# Editing an antibody Fv against a bacterial MOSC domain protein

This site on a bacterial MOSC domain-containing protein posed a mixed chemical problem. A short helix presented carboxylates and backbone groups that would need polar partners once shielded from water, while the loop after it exposed a tyrosine and prolines. A binder had to accommodate both surfaces side by side.

Target sequence: MASVTHLHLAPLHKAGLTEVTEVLAVEGAGLEGDRYLGTTRNVTVVAKGELDEAADRLGYPIPAGATRRNITVDADRLPRTTGALIHLGEAVLSVWRDCPPCERMYQTVGPGAREALEGRAGIAAQVVKGGLIRVGDPVRFEPDPGDM

Starting Fv: VH: EVQLQESGPSLVKPSQTLSLTCSVTGDSITSYGWSWIRKFPGNKLEYMGYISFLGGTYYHPSLKSRISITRDTSKNQYYLQLNSVTTEDTATYYCASGVTNVWGAGTTVTVSS VL: DIVLTQSPATLSVTPGDSVSLSCRASQSVSGEMHWYQQKSHESPRLLIKYASKLQSGIPSRFSGSGSGTDFTLSINSVETEDFGMYFCQQLYFPDMTFGGGTKLEIK

A model of the two together, with the target as the first chain:
Amino acid sequence: MASVTHLHLAPLHKAGLTEVTEVLAVEGAGLEGDRYLGTTRNVTVVAKGELDEAADRLGYPIPAGATRRNITVDADRLPRTTGALIHLGEAVLSVWRDCPPCERMYQTVGPGAREALEGRAGIAAQVVKGGLIRVGDPVRFEPDPGDM
Amino acid sequence: EVQLQESGPSLVKPSQTLSLTCSVTGDSITSYGWSWIRKFPGNKLEYMGYISFLGGTYYHPSLKSRISITRDTSKNQYYLQLNSVTTEDTATYYCASGVTNVWGAGTTVTVSS
Amino acid sequence: DIVLTQSPATLSVTPGDSVSLSCRASQSVSGEMHWYQQKSHESPRLLIKYASKLQSGIPSRFSGSGSGTDFTLSINSVETEDFGMYFCQQLYFPDMTFGGGTKLEIK
């Protein structure tokens, strides 16, 4: 059973991320305290298993905050099919699409990161059921992810 | 399943260069990054550095002036060179895949006159 | 430079005992801690990634916990094959530091 391992928010007036232990997901809006609150498809999720694969190619580790993704889960992989559901504590997200690595992520992770993280840099989603998400909360996929 | 095997001399004289080879089987060397780690007498482990799947390297700062990690993709091997060795470099040397997931059997190198 | 302090240095137990091994980091490493076992004349074996993710093929009597600076490896009902050295490794900082190890030995 996968669980939430890390939560990071991007404050409105700062470039860096803030690590938190819980966050309120707001249906149709995103994560409370995140600067993207109120936009569509604005919550990002990354799997430690996919990061582990990327790190194994790089030869150096990728800490959870270095990806700049909101929610880190200890699953081996994430669903990338649009409309797939991710249950995170009380909240439910609906997958929009793959999140390709960007220049900012390349700068925070390190050399070779763009190549290593392709297809492994997480997904973007929207909140379809609001509620509290906590580090340690169970994660369930619907349907279960196949690596397609 | 990746398998790693270290090879090289068991005895090296002070001031010489220690050269080790890691032979990789079970996957292509371009699929992963690859590390060198050493274990000193007294059971202390030291991470030495890596070479990435693209050939980029990182060296621990304490070794940066003396260490070189290279690879030969046609032989599916990667290499450690440690220059100007002293008796303090006596250790068991391991190669490892990824972020130290799978380790070779290790090879003991003694630096002595 | 980050320092990982493992305690105790040596732990003497009887098979069947349950034990906990400590690893403390001088700075927060978030959840980025791995645990290894090394038996005599063998190479290190990865037991746990990311503080708590048990690796495939590792017995369920092994478990890990912790975050930030304090981490624990637990072994429920130690078996004779479990005696040996245990190392923690942080992966948050690029130097990928190892702890000094805990020797688990028969009482």

All structures and binding outcomes described here came from computational prediction, not from measurement. Numbering is sequential along each chain. Binder residues carry VH or VL, and residues without a chain label belong to the target. Each candidate was built on and compared with the template, the best design up to that point.

## Candidate 1: VH p.Asn101Lys + VL p.Met96Phe

In the starting design, VH Asn101 in CDR-H3 hydrogen-bonded to the target's Asp56, and VL Met96 in CDR-L3 lay against Tyr60 and Pro61. The candidate ranked worse. VH Lys101 formed a salt bridge with Asp56, while VL Phe96 kept Pro61 but lost Tyr60. A rigid ring may have fitted the loop less well than flexible methionine, although neither edit was tested alone.

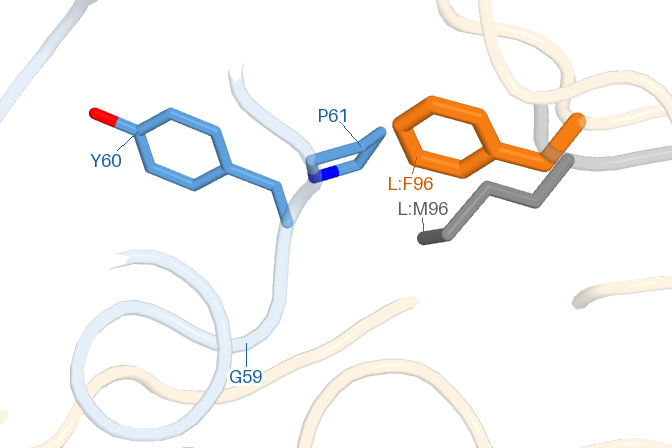
VL p.Met96Phe is shown near Gly59, Tyr60 and Pro61, with the old side chain gray, the new one orange and target residues blue. Each close-up shows one of several predicted models, with close polar atoms joined by dashes; the text goes by what most predictions agree on, which may be fewer bonds.

## Candidate 2: VH p.Gly56Tyr + VH p.Val99Thr + VH p.Asn101Lys

VH Gly56 in CDR-H2 had no steady contact. In CDR-H3, VH Val99 touched Ala55, Tyr60 and Pro61 and bonded to Asp56 through its backbone, while VH Asn101 also hydrogen-bonded to Asp56. Together the edits were predicted to strengthen binding, and this became the template.

VH Tyr56 reached Pro111 and Gly112. VH Thr99 kept Ala55 and Tyr60 and hydrogen-bonded to Asp56, and VH Lys101 bridged both Asp52 and Asp56, although framework VL Lys49 lost its packing against Asp52. A hydroxyl and a positive charge plausibly suited the acidic helix, but the added aromatic contact could equally have contributed.

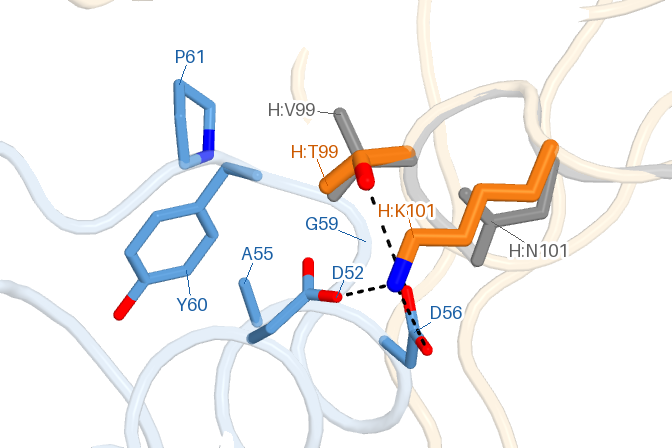
VH p.Val99Thr + VH p.Asn101Lys are shown with Asp52, Ala55, Asp56 and Gly59 to Pro61.

## Candidate 3: VH p.Tyr32Lys + VL p.Glu32Phe

VH Tyr32 in CDR-H1 rested on Asp56, and VL Glu32 in CDR-L1 paired with Lys48 and touched Pro63. The ranking was essentially unchanged, so the template stayed. VH Lys32 only grazed Asp56 and Arg57, while VL Phe32 covered Pro61, Ile62 and Pro63. Gains along this loop may have been offset by losses, including the Lys48 salt bridge and the hydrogen bond from VL Ser30 to His6.

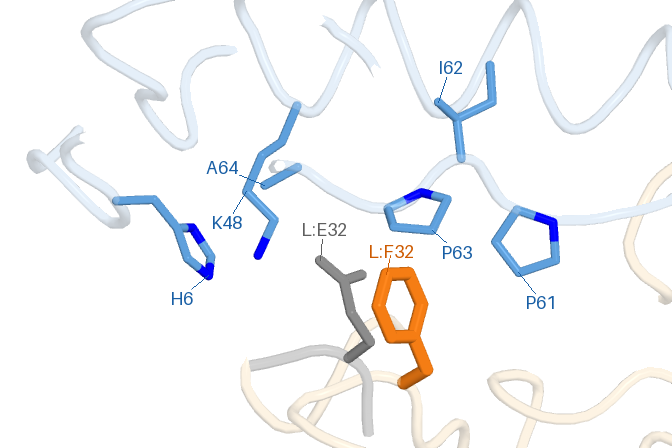
VL p.Glu32Phe is shown with His6, Lys48 and Pro61 to Ala64.

## Candidate 4: VH p.Thr99His

VH Thr99 contacted Ala55 and Tyr60 and hydrogen-bonded to Asp56. Histidine in its place was predicted to weaken binding. The ring hydrogen-bonded to both Asp52 and Asp56 and also reached Pro61, so the contacts did not explain the decline. It may have been too bulky for a position that had accommodated valine and threonine.

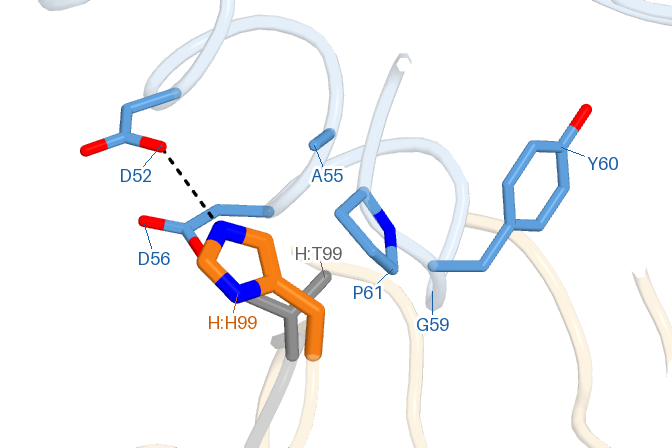
VH p.Thr99His is shown with Asp52, Ala55, Asp56 and Gly59 to Pro61.

## Candidate 5: VH p.Gly33Tyr + VL p.Lys53Arg + VL p.Leu91Ile

VH Gly33 in CDR-H1 made backbone-to-backbone hydrogen bonds with Asp56 and Arg57. VL Lys53 in CDR-L2 brushed Asp74, and VL Leu91 in CDR-L3 sat against Pro61. This combination ranked far worse, and no reliable complex emerged. Tyrosine could have obstructed the close approach of the two backbones, though the VL edits could not be ruled out.

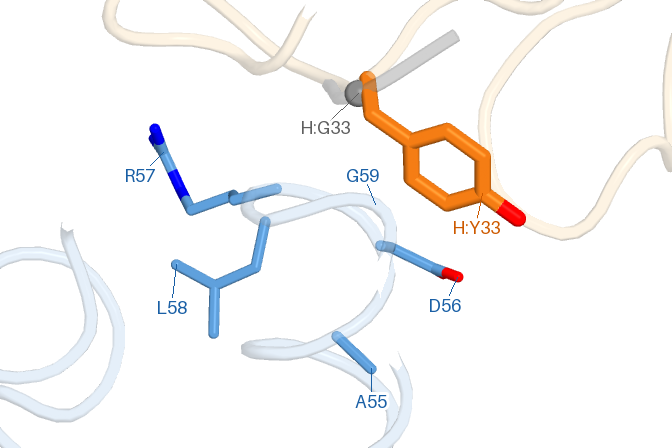
VH p.Gly33Tyr is shown with Ala55 to Gly59.

## Candidate 6: VL p.Leu91Pro + VL p.Tyr92Ile

These CDR-L3 neighbours met the target's prolines, VL Leu91 at Pro61 and VL Tyr92 at Pro63. Predicted binding fell sharply, and the Fv could not be placed with confidence. Proline restricts the backbone and isoleucine lacks a flat ring, so either might have spoiled the fit.

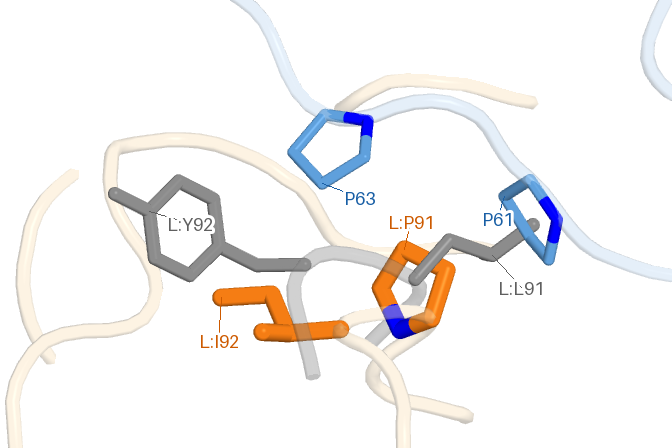
VL p.Leu91Pro + VL p.Tyr92Ile are shown with Pro61 and Pro63.

## Candidate 7: VH p.Gly33Ala

VH Gly33 held the backbones of Asp56 and Arg57 with its own. The alanine variant ranked better and was carried forward. Those hydrogen bonds survived, and VH Thr99 gained a backbone bond to Asp56 while losing touch with Tyr60. A methyl group may have steadied CDR-H1 in its binding shape while remaining small enough to fit.

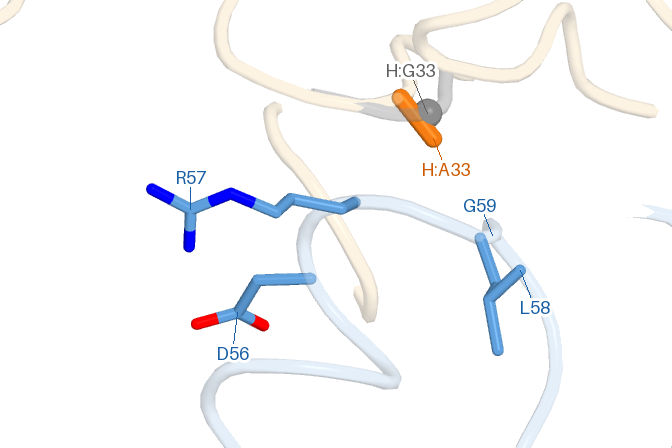
VH p.Gly33Ala is shown with Asp56 to Gly59.

## Candidate 8: VL p.Pro94Lys

VL Pro94 in CDR-L3 had no lasting contact with the target. Lysine left the ranking level and was not kept. It touched Tyr60 but formed no charge pair, and this peripheral contact apparently added little.

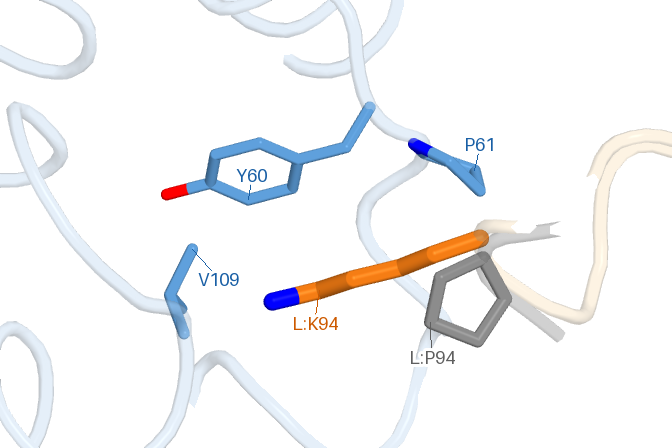
VL p.Pro94Lys is shown with Tyr60, Pro61 and Val109.

## Candidate 9: VL p.Tyr50His

VL Tyr50 in CDR-L2 leaned on Lys48 and Asp52 and hydrogen-bonded to the latter. Predicted binding hardly moved, and the template stood. Histidine reproduced these contacts, suggesting that either polar ring could serve, although VH Lys101 lost its bridge to Asp52.

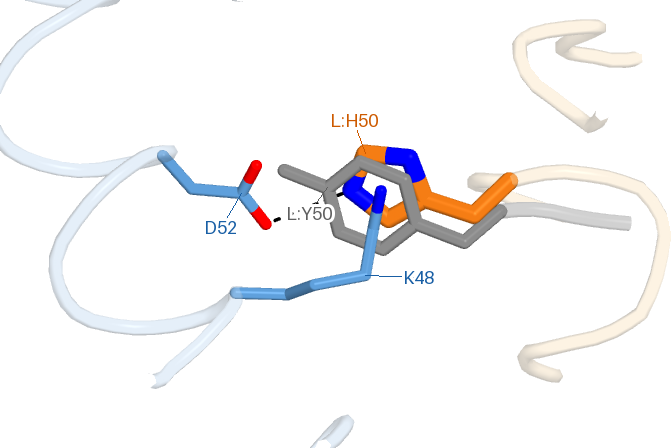
VL p.Tyr50His is shown with Lys48 and Asp52.

## Candidate 10: VH p.Lys101Thr

VH Lys101 formed salt bridges with Asp52 and Asp56. With threonine there, the design ranked worse. The short, neutral side chain scarcely reached Asp56, and both the bridge from VL Lys49 to Asp52 and the contact between VL Met96 and Pro61 disappeared. This single edit suggested that lysine's reach and charge mattered at the acidic helix.

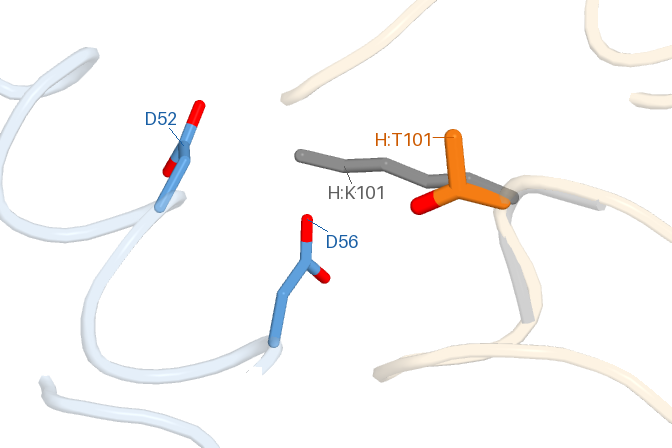
VH p.Lys101Thr is shown with Asp52 and Asp56.

## Candidate 11: VH p.Gly98Asp + VL p.Lys53Pro + VL p.Leu91Phe

VH Gly98 in CDR-H3 skimmed Asp56, and VL Leu91 only just met Pro61. VL Lys53 bonded to the backbone of Asp74 and paired with Asp76. The edits were predicted to weaken binding greatly, leaving no trustworthy pose. Adding a carboxylate near Asp56, removing a partner for Asp76 and enlarging VL position 91 were all possible causes.

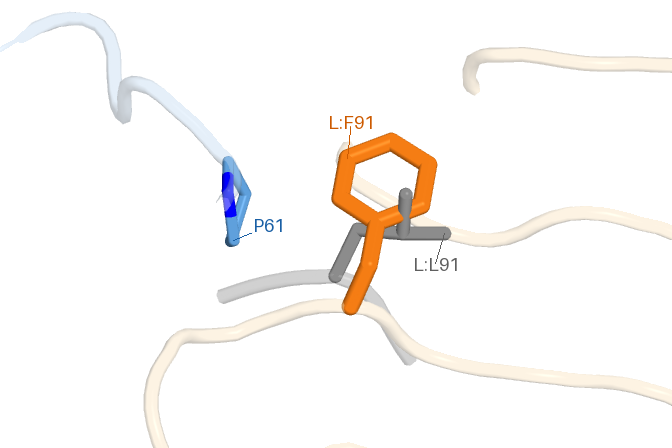
VL p.Leu91Phe is shown near Pro61, with the variant laid onto the template's pose.

## Candidate 12: VH p.Ser31Glu + VH p.Ala33Leu

In CDR-H1, VH Ser31 lightly touched Arg57, and VH Ala33 made the backbone bonds to Asp56 and Arg57. The pair ranked far worse, with no dependable binding geometry. Leucine, like tyrosine earlier, may have crowded the backbone contact, while glutamate brought negative charge toward an already acidic helix.

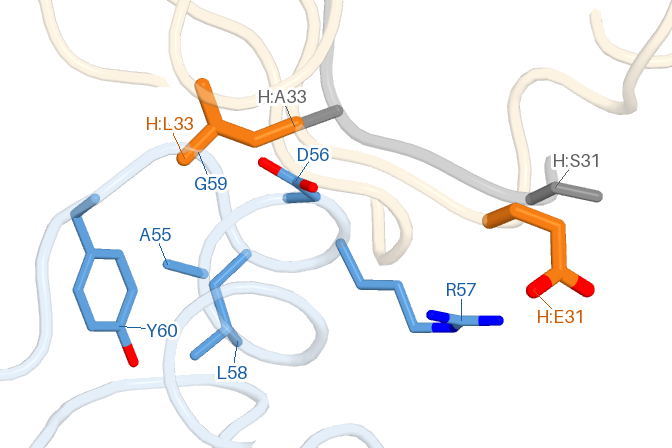
VH p.Ser31Glu + VH p.Ala33Leu are shown with Ala55 to Tyr60, with the variant laid onto the template's pose.

## Candidate 13: VH p.Tyr32Lys + VL p.Glu32Phe

The edits of candidate 3 were applied to the template containing VH Ala33, where VH Tyr32 lay on Asp56 and VL Glu32 paired with Lys48. This time they ranked better, giving a new template.

VH Lys32 settled against Asp56 without a salt bridge, and VL Phe32 covered Pro61 and Pro63. VH Thr99 picked up Gly59 and Tyr60, and VL Tyr50 shifted from Lys48 to Pro61. The Lys48 bridge was lost, as were hydrogen bonds to His6 and Asp74. Aromatic rings suit proline surfaces, and VH Ala33 may have helped this arrangement pay off, but the two edits were never separated.

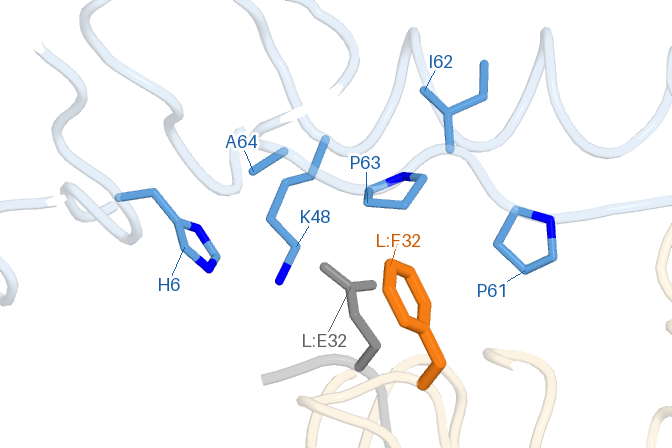
VL p.Glu32Phe is shown with His6, Lys48 and Pro61 to Ala64.

## Candidate 14: VH p.Lys32Arg + VH p.Ala33Asp + VL p.Met96Ile

VH Lys32 contacted Asp56, VH Ala33 bonded to the helix backbone, and VL Met96 rested on Tyr60. A large drop in predicted binding followed, and the pose became uncertain. Aspartate would have put both bulk and like charge close to Asp56, a plausible explanation that the accompanying edits left unproven.

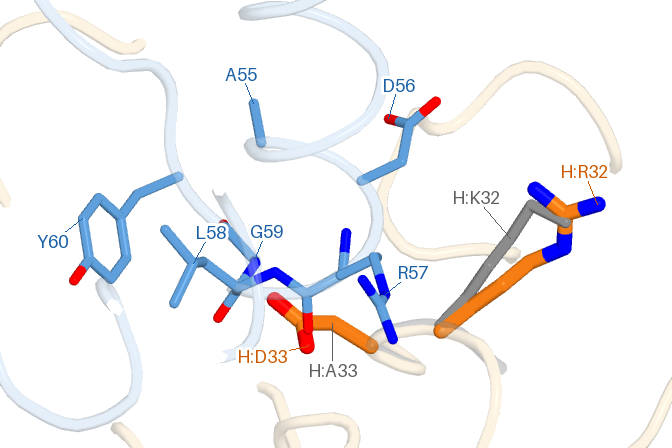
VH p.Lys32Arg + VH p.Ala33Asp are shown with Ala55 to Tyr60, with the variant laid onto the template's pose.

## Candidate 15: VH p.Phe53Tyr + VH p.Lys101Arg

VH Phe53 in CDR-H2 bonded to the Arg57 backbone and nestled against Arg57, Glu115 and Ala116, while VH Lys101 bridged Asp52 and Asp56. Though both edits were conservative, the candidate ranked far worse.

VH Tyr53 gained hydrogen bonds to the backbones of Gly112 and Ala116 but lost Glu115. Nearby, VH Leu54 left Glu115 and VH Tyr56 left Pro111. VH Arg101 bridged only Asp56, and VL Tyr50 lost its bond to Asp52. The hydroxyl may have displaced CDR-H2, or arginine may have fitted the aspartates poorly.

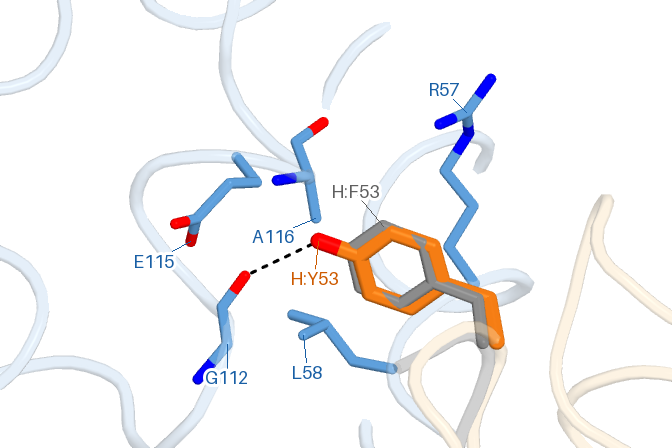
VH p.Phe53Tyr is shown with Arg57, Leu58, Gly112, Glu115 and Ala116.

## Candidate 16: VH p.Lys32Arg + VH p.Tyr50Ile + VH p.Gly98Ile

VH Lys32 lay against Asp56, VH Tyr50 in CDR-H2 covered Gly59, and VH Gly98 grazed both target residues. These edits were predicted to weaken binding substantially. VH Arg32 gained a salt bridge with Asp56, but both isoleucines made only marginal contact. VH Thr99 lost its backbone bond to Asp56, and VH Lys101 lost its bridge to Asp52. Bulk at VH position 98 may have disturbed CDR-H3, and losing the ring over Gly59 could also have hurt.

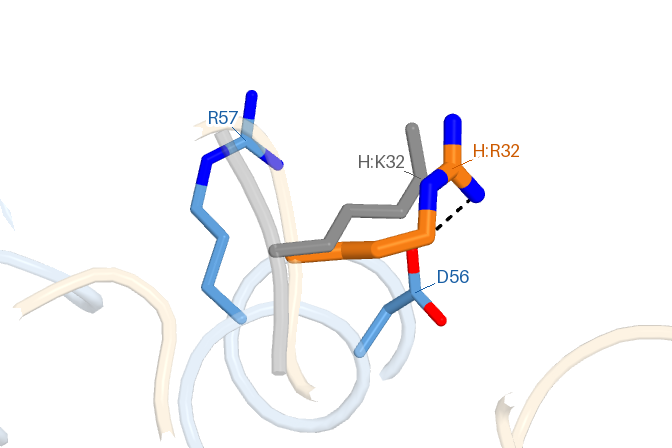
VH p.Lys32Arg is shown with Asp56 and Arg57.

## Candidate 17: VL p.Pro94Lys

VL Pro94 still had no steady target contact. Lysine again ranked about the same and was not retained. This time it made no steady contact either, consistent with a position outside the core interface.

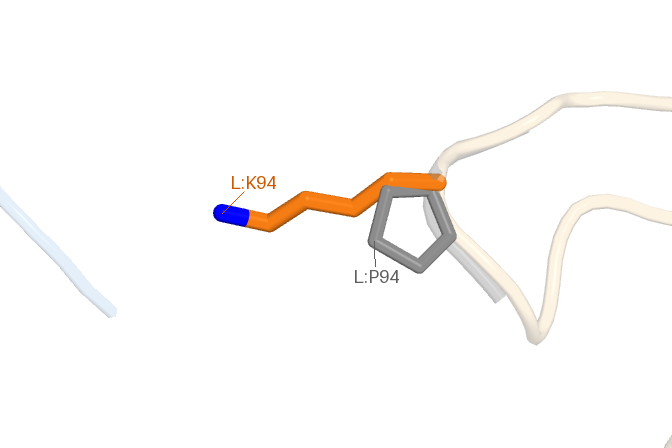
VL p.Pro94Lys is shown with no target residue close enough to be drawn.

## The resulting design

The best design was candidate 13, which carried VH p.Tyr32Lys + VH p.Gly33Ala + VH p.Gly56Tyr + VH p.Val99Thr + VH p.Asn101Lys + VL p.Glu32Phe. It ranked far better than the start, and its interface was predicted with confidence.

Final Fv: VH: EVQLQESGPSLVKPSQTLSLTCSVTGDSITSKAWSWIRKFPGNKLEYMGYISFLGYTYYHPSLKSRISITRDTSKNQYYLQLNSVTTEDTATYYCASGTTKVWGAGTTVTVSS VL: DIVLTQSPATLSVTPGDSVSLSCRASQSVSGFMHWYQQKSHESPRLLIKYASKLQSGIPSRFSGSGSGTDFTLSINSVETEDFGMYFCQQLYFPDMTFGGGTKLEIK

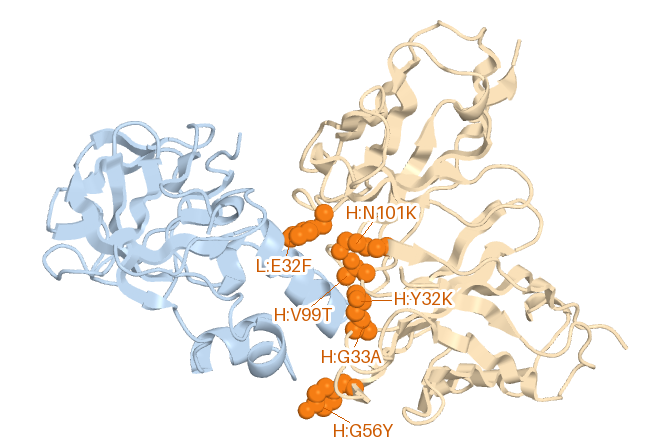
The final complex is shown with the target pale blue, the binder pale orange and side chains that differ from the start as orange spheres.

## What the predictions favored at this site

At the acidic helix, the predictions favored lysine at VH 101 spanning Asp52 and Asp56, with a compact residue such as threonine at VH 99. VL Lys49 and a hydrogen-bonding ring at VL 50 also served Asp52, and VH Lys32 flanked Asp56. Alanine was preferred at VH 33, where the backbones met.

Around this polar centre, the favored design used rings and nonpolar side chains. VL Phe32, VL Leu91 and VL Met96 covered Tyr60, Pro61 and Pro63, and VH Tyr50 covered Gly59. VH Phe53, VH Leu54 and VH Tyr56 engaged Arg57, Pro111, Glu115 and Ala116. VL 94 mattered little.

Single edits argued against histidine at VH 99 and threonine at VH 101. Combined edits cautioned, less conclusively, against anything larger than alanine at VH 33, replacing VH Gly98 or VL Leu91, new acidic groups near the helix, and prolines at contacting positions. Extra hydrogen bonds or salt bridges did not reliably improve predicted binding, particularly when existing contacts were lost alongside them.